# A nanobody against a RelE/StbE family toxin

The surface this nanobody covers on its target, an addiction module toxin of the RelE/StbE family, spans helical segments and a strand near the N-terminus. All structures and binding effects here come from computational prediction, and none is an experimental result.

Target sequence: MRRLIWAKAFRRALKRIVKQRPDILPKVEKALRLLAEDPFHPELHSHKLKGQLERMWACSIDYDNRILFMFLKNPDSGADDVLLVSMGTHQEVY

Starting nanobody: QVQLVESGGGSVQPGGSLRLSCVVSGYISGIFLAGWFRQVPGKGLEWVSGILGDAGVTYYADSVKGRFTISQDNAKNTVYLQMNSLKPEDTAMYYCAAEVELLGGGRSQYYWGKGTQVTVSS

Predicted structure:
Amino acid sequence: MRRLIWAKAFRRALKRIVKQRPDILPKVEKALRLLAEDPFHPELHSHKLKGQLERMWACSIDYDNRILFMFLKNPDSGADDVLLVSMGTHQEVY
Amino acid sequence: QVQLVESGGGSVQPGGSLRLSCVVSGYISGIFLAGWFRQVPGKGLEWVSGILGDAGVTYYADSVKGRFTISQDNAKNTVYLQMNSLKPEDTAMYYCAAEVELLGGGRSQYYWGKGTQVTVSS
Repeated sequence: MRRLIWAKAFRRALKRIVKQRPDILPKVEKALRLLAEDPFHPELHSHKLKGQLERMWACSIDYDNRILFMFLKNPDSGADDVLLVSMGTHQEVY
Repeated sequence: QVQLVESGGGSVQPGGSLRLSCVVSGYISGIFLAGWFRQVPGKGLEWVSGILGDAGVTYYADSVKGRFTISQDNAKNTVYLQMNSLKPEDTAMYYCAAEVELLGGGRSQYYWGKGTQVTVSS
């Protein structure tokens, strides 16, 4: 499994969203498990962002909500780490 | 350096109780998001319960609501799952997972334990 590294912005976004939408928490935790196992799992719908966010990826939590993440080189492993950068609705993230 | 170790699993009759512990070892400053998952062989992973440790807010799957209680003791760096009124369908391997912040700052990481078996049978 890949290591998931947690940015402060991701923690802040998660806390905000769960306070307003507690029902999203199981979906977030499922997405975190899938990201650790296989960031390209079909259920995640991962895609690379363009332009100013060229090293950034997004995956789906539900219809409206996304996790933004990046891959980080890991010199001690054959697989990159995943940096969890932020999360929010499509309008908030893009 | 950080490890999550579950304990407290075992065999129990229907209607019985068990308390799972997830001890987070290492030089940590806190546990933020923690949760319990379970898996029956041949089935997918099922979310059971979650806690936002700094807010103390708890969440439960419908299948366990009213029977299970998640809690966190920050002095012991431990997350608990109290399981009451156990049913045969609660039989599974139980895993904890948590976002753990290290002493000295830096980015935190999300860790998984190796699991503890719970078996409910007559």

Residues are numbered sequentially along each chain, without an antibody numbering scheme. Every edit is in the binder, and each trial is compared with the template, the best design up to that point.

## The CDR loops along the helices and strand

Problem 1. What follows from pairing F32Y in CDR1 with L52V in CDR2?

Solution. The pair is predicted to be deleterious. In the template, F32 lies against target R11 and K15, and L52 against target V18. Tyrosine adds a hydroxyl and valine shortens a hydrophobic side chain. Either could disturb the fit, but the variant has no reliable pose to show which.

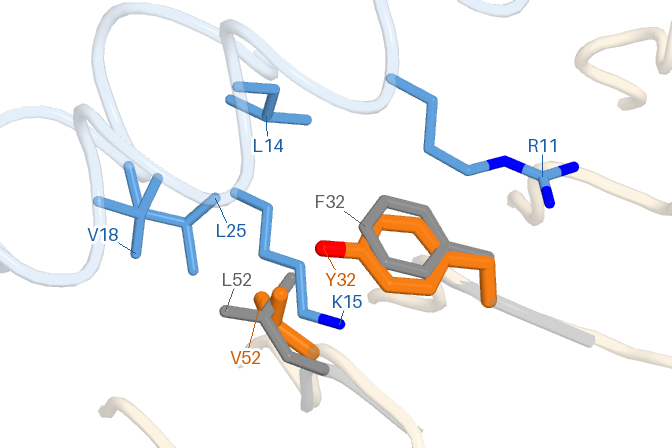
F32Y and L52V near target R11, K15 and V18, with old side chains in gray, new ones in orange and target residues in blue. Only one of the repeated predictions is pictured each time, with dashes for its possible hydrogen bonds; a bond that most other predictions lack is treated as absent in the text.

Problem 2. How does the design fare with L33H in CDR1 and S108V in CDR3?

Solution. These edits are predicted to be strongly deleterious. Binder L33 rests on target W6, L25 and E29, while S108 forms a backbone hydrogen bond with W6. The new complex cannot be modelled with confidence. A polar histidine may suit that largely hydrophobic site poorly, though valine could share the blame.

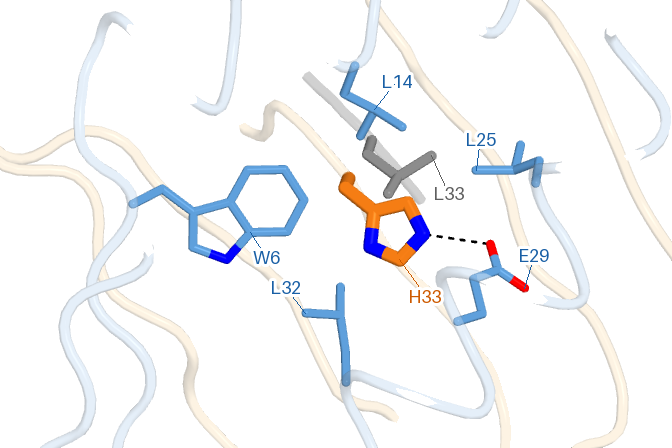
L33H beside target W6, L25 and E29.

Problem 3. What does R107F, in CDR3, do by itself?

Solution. It is predicted to be beneficial and enters the template. Arginine touches target I5 and L83, whereas phenylalanine keeps only I5. Elsewhere, binder W47, A55 and V57 gain contacts with target L25, K19 and V18, respectively, while others lapse, including the salt bridge from binder E99 to target R11. An uncharged ring plausibly suits I5, but these mixed changes give no clear explanation.

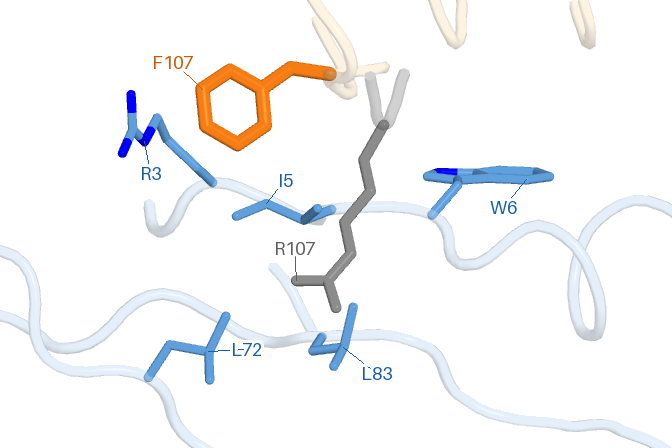
R107F with target R3, I5 and L83.

Problem 4. What is the effect of G56S in CDR2 together with E99D in CDR3?

Solution. The combination is predicted to be beneficial, and both edits carry forward. Glycine has no lasting contact, and serine only grazes target K19. Aspartate keeps the contact that glutamate makes with target W6 and restores the salt bridge to R11. Binder D54 also gains a salt bridge to K19. Better charge pairing may account for the gain, although neither edit is tested alone.

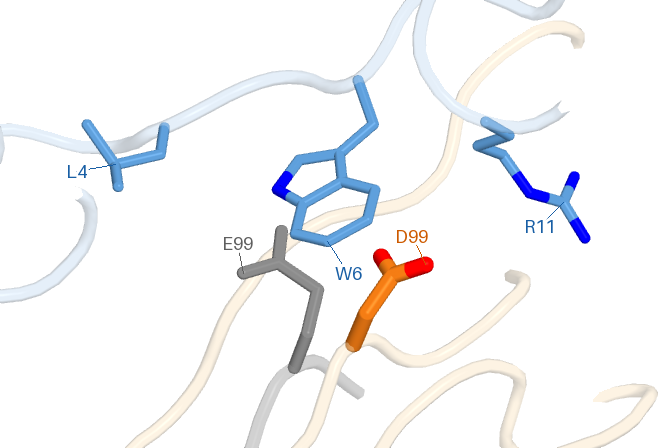
E99D near target W6 and R11.

Problem 5. What happens when F32Y in CDR1 accompanies two reversions, S56G and F107R?

Solution. The set is predicted to be strongly deleterious. In the template, F32 nestles among target W6, R11, L14 and K15, S56 brushes K19, and F107 covers I5. The variant yields no trustworthy pose. Since the reversions undo parts of earlier gains, the loss cannot be assigned to tyrosine alone.

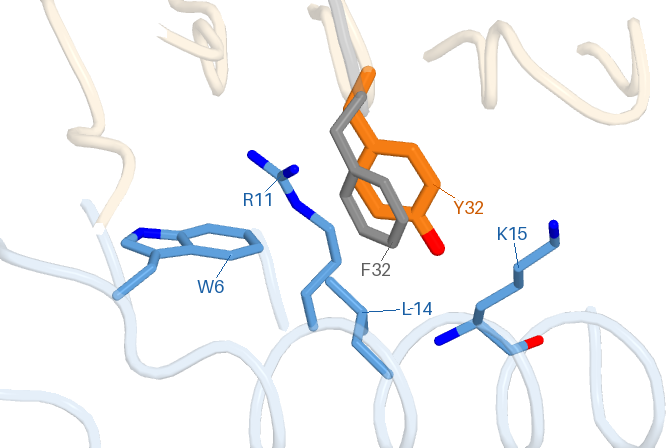
F32Y among target W6, R11, L14 and K15.

## The CDR3 strand pairing and the helical face

Problem 6. How does the single CDR3 edit Y110N affect the design?

Solution. It is predicted to be strongly deleterious. Y110 makes a backbone hydrogen bond with target L4, packs against target L4, W6 and L32, and hydrogen-bonds to E29. Asparagine retains only the backbone bond. Binder L33 also loses target L14 and E29, and D99 loses its salt bridge. A small polar amide probably leaves this hydrophobic patch poorly covered.

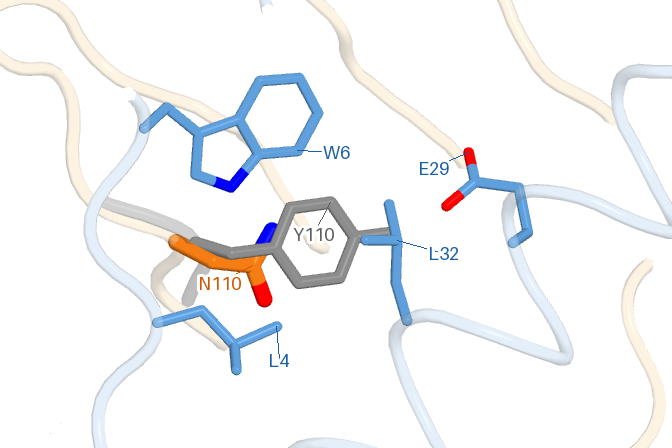
Y110N with target L4, W6, E29 and L32.

Problem 7. What comes of combining F107W and Y110Q in CDR3?

Solution. A large deleterious effect is predicted. Tryptophan sits on target I5 just as phenylalanine does. Glutamine, however, holds none of the contacts of Y110, not even the backbone bond to target L4, and binder W112 comes away from target M1. Given the asparagine result, position 110 is the likelier cause.

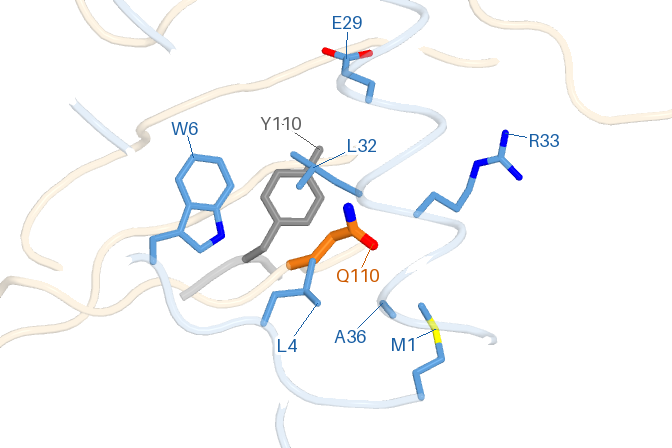
Y110Q near target L4, W6, E29 and L32.

Problem 8. How does F32Y in CDR1 fare with V57F in CDR2?

Solution. Together they are predicted to be strongly deleterious. The template's V57 fits against target V18, K19 and P22, where a ring may be too bulky, and F32 occupies its site by target W6 and L14. No dependable pose emerges. Every variant with F32Y fares poorly, which casts suspicion on the hydroxyl, but other edits always accompany it.

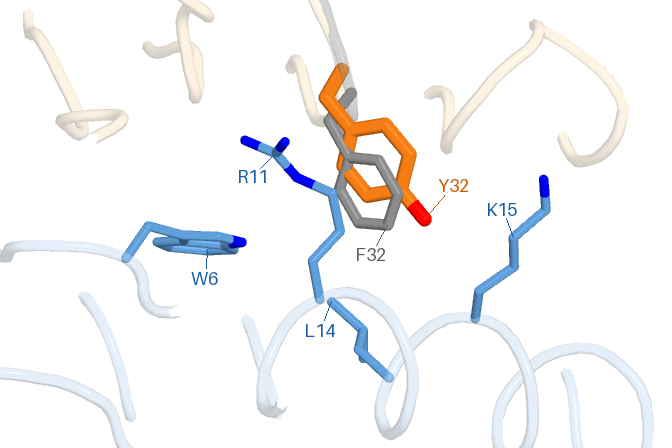
F32Y beside target W6, R11, L14 and K15.

Problem 9. What is the result of making D99L, F107R and S108H together in CDR3?

Solution. The trio is predicted to be beneficial and becomes the template. Leucine gives up the aspartate's salt bridge to target R11, keeps W6 and reaches target L32. H108 packs on W6, where serine offers a backbone bond. R107 stays on target I5 but brings its charge near the similarly charged R3. Binder Y110 trades W6 for target R33 and A36.

Added packing around W6 and L32 may outweigh the electrostatic costs. Arginine's return is not shown to help, since phenylalanine is favored when that position changes alone.

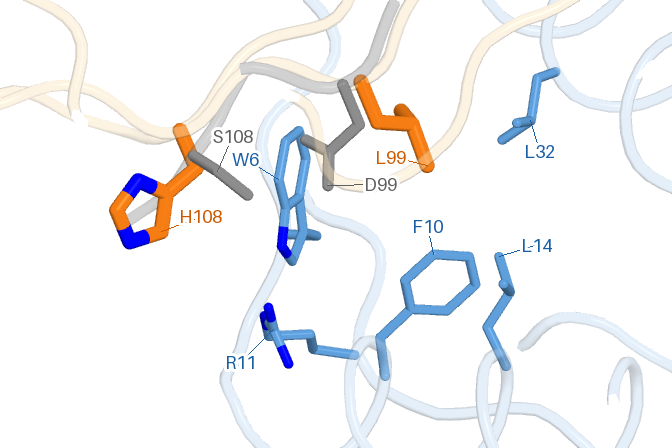
D99L and S108H around target W6, R11 and L32.

## The margins and hydrophobic center of the interface

Problem 10. What do G50H in CDR2 and V100L in CDR3 do as a pair?

Solution. They are predicted to be strongly deleterious. G50 only skims target L25 and E29, and V100 lightly touches W6. Both edits add bulk, and the variant cannot be placed reliably. Light contact need not mean spare room: histidine may crowd a spot where glycine lets the helix approach, though leucine could also contribute.

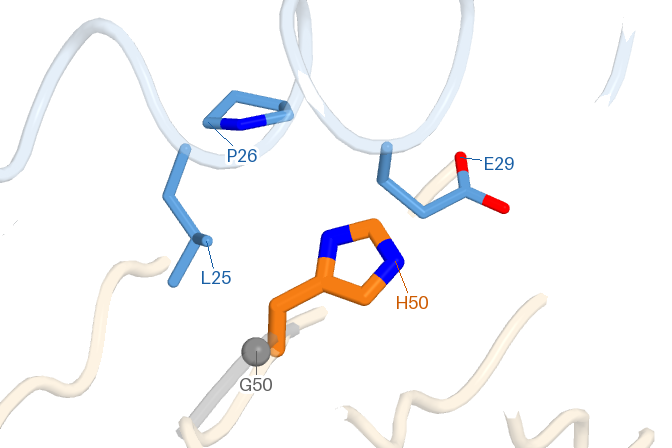
G50H near target L25, P26 and E29.

Problem 11. How does the design respond to V57Y in CDR2 with Q109K in CDR3?

Solution. The response is predicted to be strongly deleterious. V57 meets target V18, K19 and P22, and Q109 lies along target R3 and I5. With no credible pose for the variant, two explanations remain open: tyrosine may overfill the valine's site, and lysine may be repelled by R3.

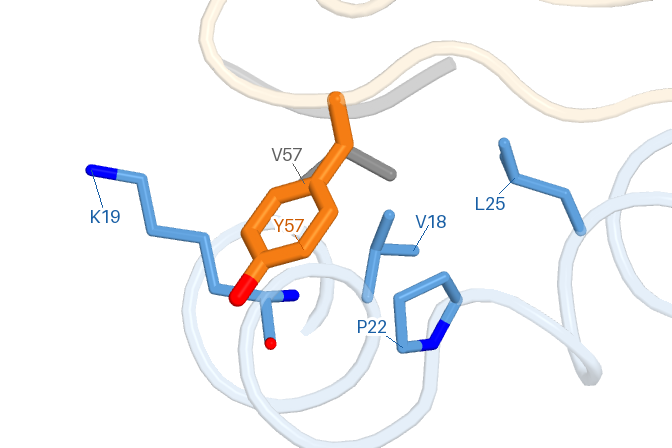
V57Y, laid onto the earlier design's pose, with target V18, K19 and P22.

Problem 12. What follows from Y59H in CDR2 plus Y110V in CDR3?

Solution. This pair is predicted to be beneficial, and the template takes both. Histidine preserves the tyrosine's contacts with target P22, D23, L25 and P26. V110 keeps the backbone bond and packing at target L4, gives up target L32, R33 and A36, and picks up W6. Binder W112 now reaches target L32.

Valine is hydrophobic and favors strand conformations, which may explain why it is accepted where the amides are not. The gain belongs to the two edits jointly.

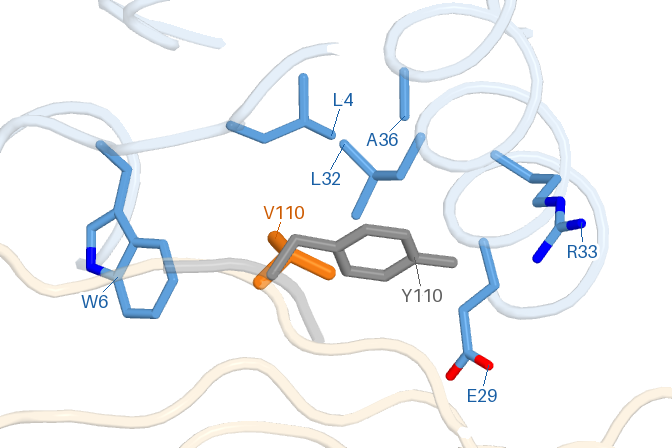
Y110V with target L4, W6, L32, R33 and A36.

Problem 13. What does V110T, in CDR3, do on its own?

Solution. The edit is predicted to be strongly deleterious. Threonine makes only glancing contact with target L4, losing the valine's backbone bond and its packing on W6. Binder F37 also parts from target E29 and K30. Threonine has nearly the shape of valine, with a hydroxyl replacing a methyl, so polarity is the probable cause, consistent with asparagine and glutamine here.

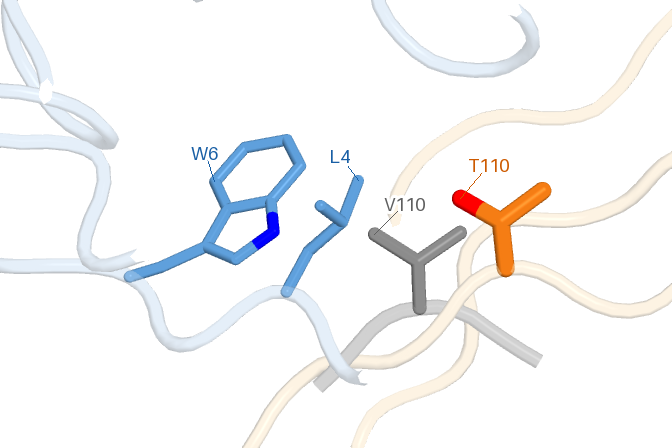
V110T beside target L4 and W6.

Problem 14. How do L33Y and G35S in CDR1 fare alongside S56I in CDR2?

Solution. The three are predicted to be strongly deleterious. Binder L33 presses on target L25 and E29, while G35 and S56 just brush target E29 and K19, respectively. All three replacements are larger, so crowding is plausible, but the pose is too uncertain to single one out.

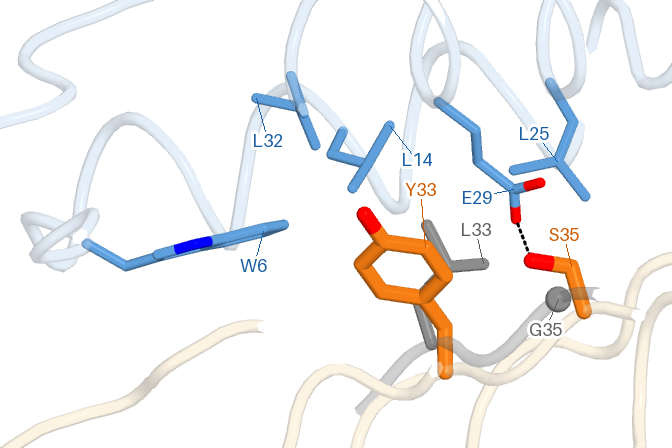
L33Y and G35S near target L14, L25 and E29.

## The helix contacts and the CDR3 flank

Problem 15. What is the effect of V57G alone in CDR2?

Solution. It is predicted to be deleterious by a wide margin. Glycine keeps none of the valine's contacts with target V18, K19 and P22. Binder L52 and D54 both lose K19, and W47 loses target L25, although H108 gains a backbone bond to W6. Valine appears to anchor this loop. Together with the aromatic variants, this suggests a site for a compact hydrophobic side chain.

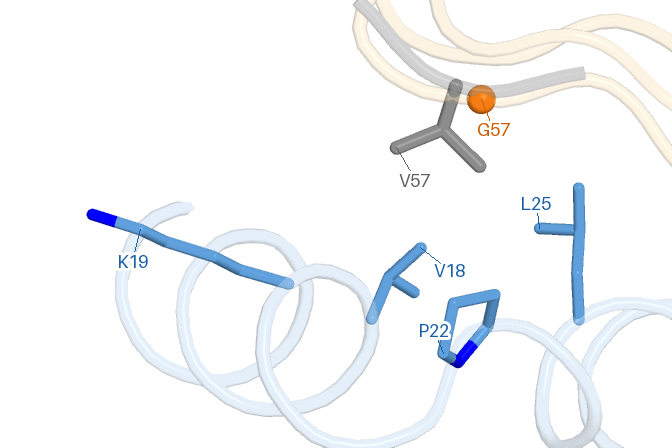
V57G with target V18, K19, P22 and L25.

Problem 16. What happens with L33I in CDR1 and L99T in CDR3?

Solution. The outcome is predicted to be strongly deleterious. Isoleucine keeps target L25 and E29 and adds L14, while threonine keeps W6 but loses target L32. CDR3 gains backbone bonds to target L4 and W6, yet framework residues F37 and W47 lose helix contacts. The binder may be shifting at the framework's expense, and either edit could be responsible.

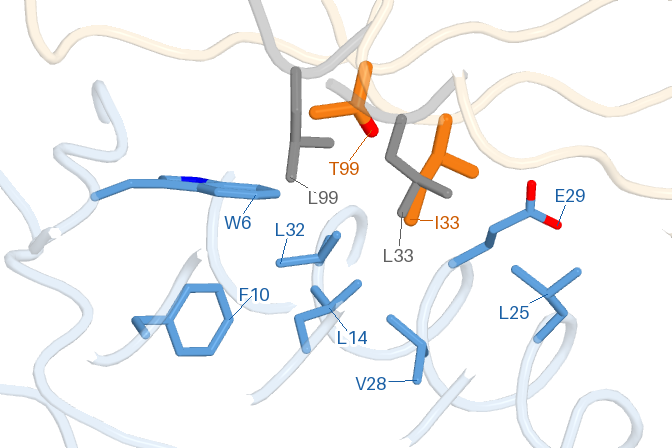
L33I and L99T among target W6, L14, L25, E29 and L32.

Problem 17. How does the design fare with L33R in CDR1 and V100R in CDR3?

Solution. Both together are predicted to be strongly deleterious. The template's L33 lies on target L25 and E29, and V100 sits at the fringe of W6. Arginine might seem a partner for E29, but no convincing pose forms. Two long cations may fit badly on a partly hydrophobic surface that already carries target R11 and K15.

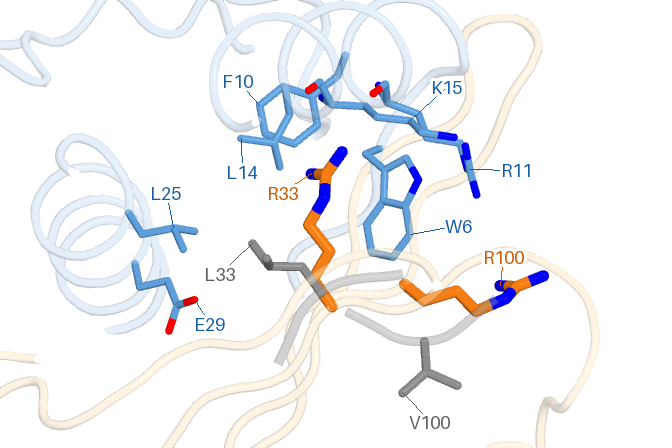
L33R and V100R, laid onto the earlier design's pose, near target W6, R11, K15, L25 and E29.

Problem 18. What results from G35Y in CDR1 with R107N in CDR3?

Solution. The pair is predicted to be deleterious. Tyrosine packs on target E29, which glycine hardly reaches, but binder L33 and F37 lose that residue. Asparagine stays on target I5 and removes the like charge near R3, yet forfeits a salt bridge that R107 makes with target D81 in this template. Displaced helix packing or the missing bridge could explain the loss, despite new CDR3 contacts with W6.

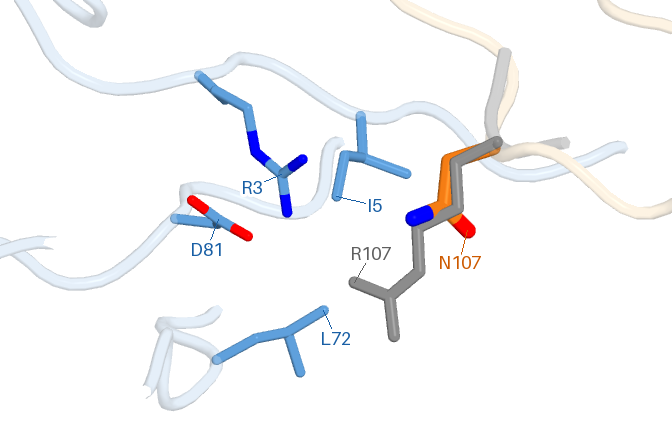
R107N with target R3, I5 and D81.

## The whole interface

The best design comes from trial 12. It carries G56S, Y59H, E99L, S108H and Y110V, with position 107 back at arginine. It is predicted to be far better than the starting nanobody, and its interface is modelled with confidence.

Final nanobody: QVQLVESGGGSVQPGGSLRLSCVVSGYISGIFLAGWFRQVPGKGLEWVSGILGDASVTHYADSVKGRFTISQDNAKNTVYLQMNSLKPEDTAMYYCAALVELLGGGRHQVYWGKGTQVTVSS

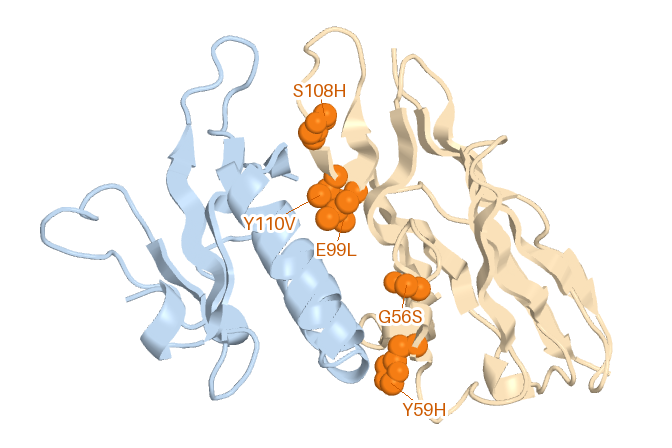
The final complex, with the target in pale blue, the binder in pale orange and side chains that differ from the start as orange spheres.

## What this target wants from a binder

Along the strand, the predictions favor a backbone pairing with target L4 and hydrophobic cover from binder position 110, either valine or tyrosine. The best model surrounds target W6 with binder F32, L99, H108 and V110. Position 107 rests on target I5 and accepts phenylalanine or arginine, depending on context.

On the helices, the predictions favor compact, hydrophobic V57 against target V18, K19 and P22, and keeping F32 and L33. Binder H59 and framework residues F37, L45, W47 and W112 extend the packing, while acidic D54 and E101 pair with target K15, K19 and R11.

The clearest things to avoid are a polar replacement at binder position 110 and removing the side chain at 57. Aromatics at 57, tyrosine at 32, replacements for L33 and added bulk at 35, 50 or 100 are also disfavored in the predictions, though that evidence comes only from combined edits.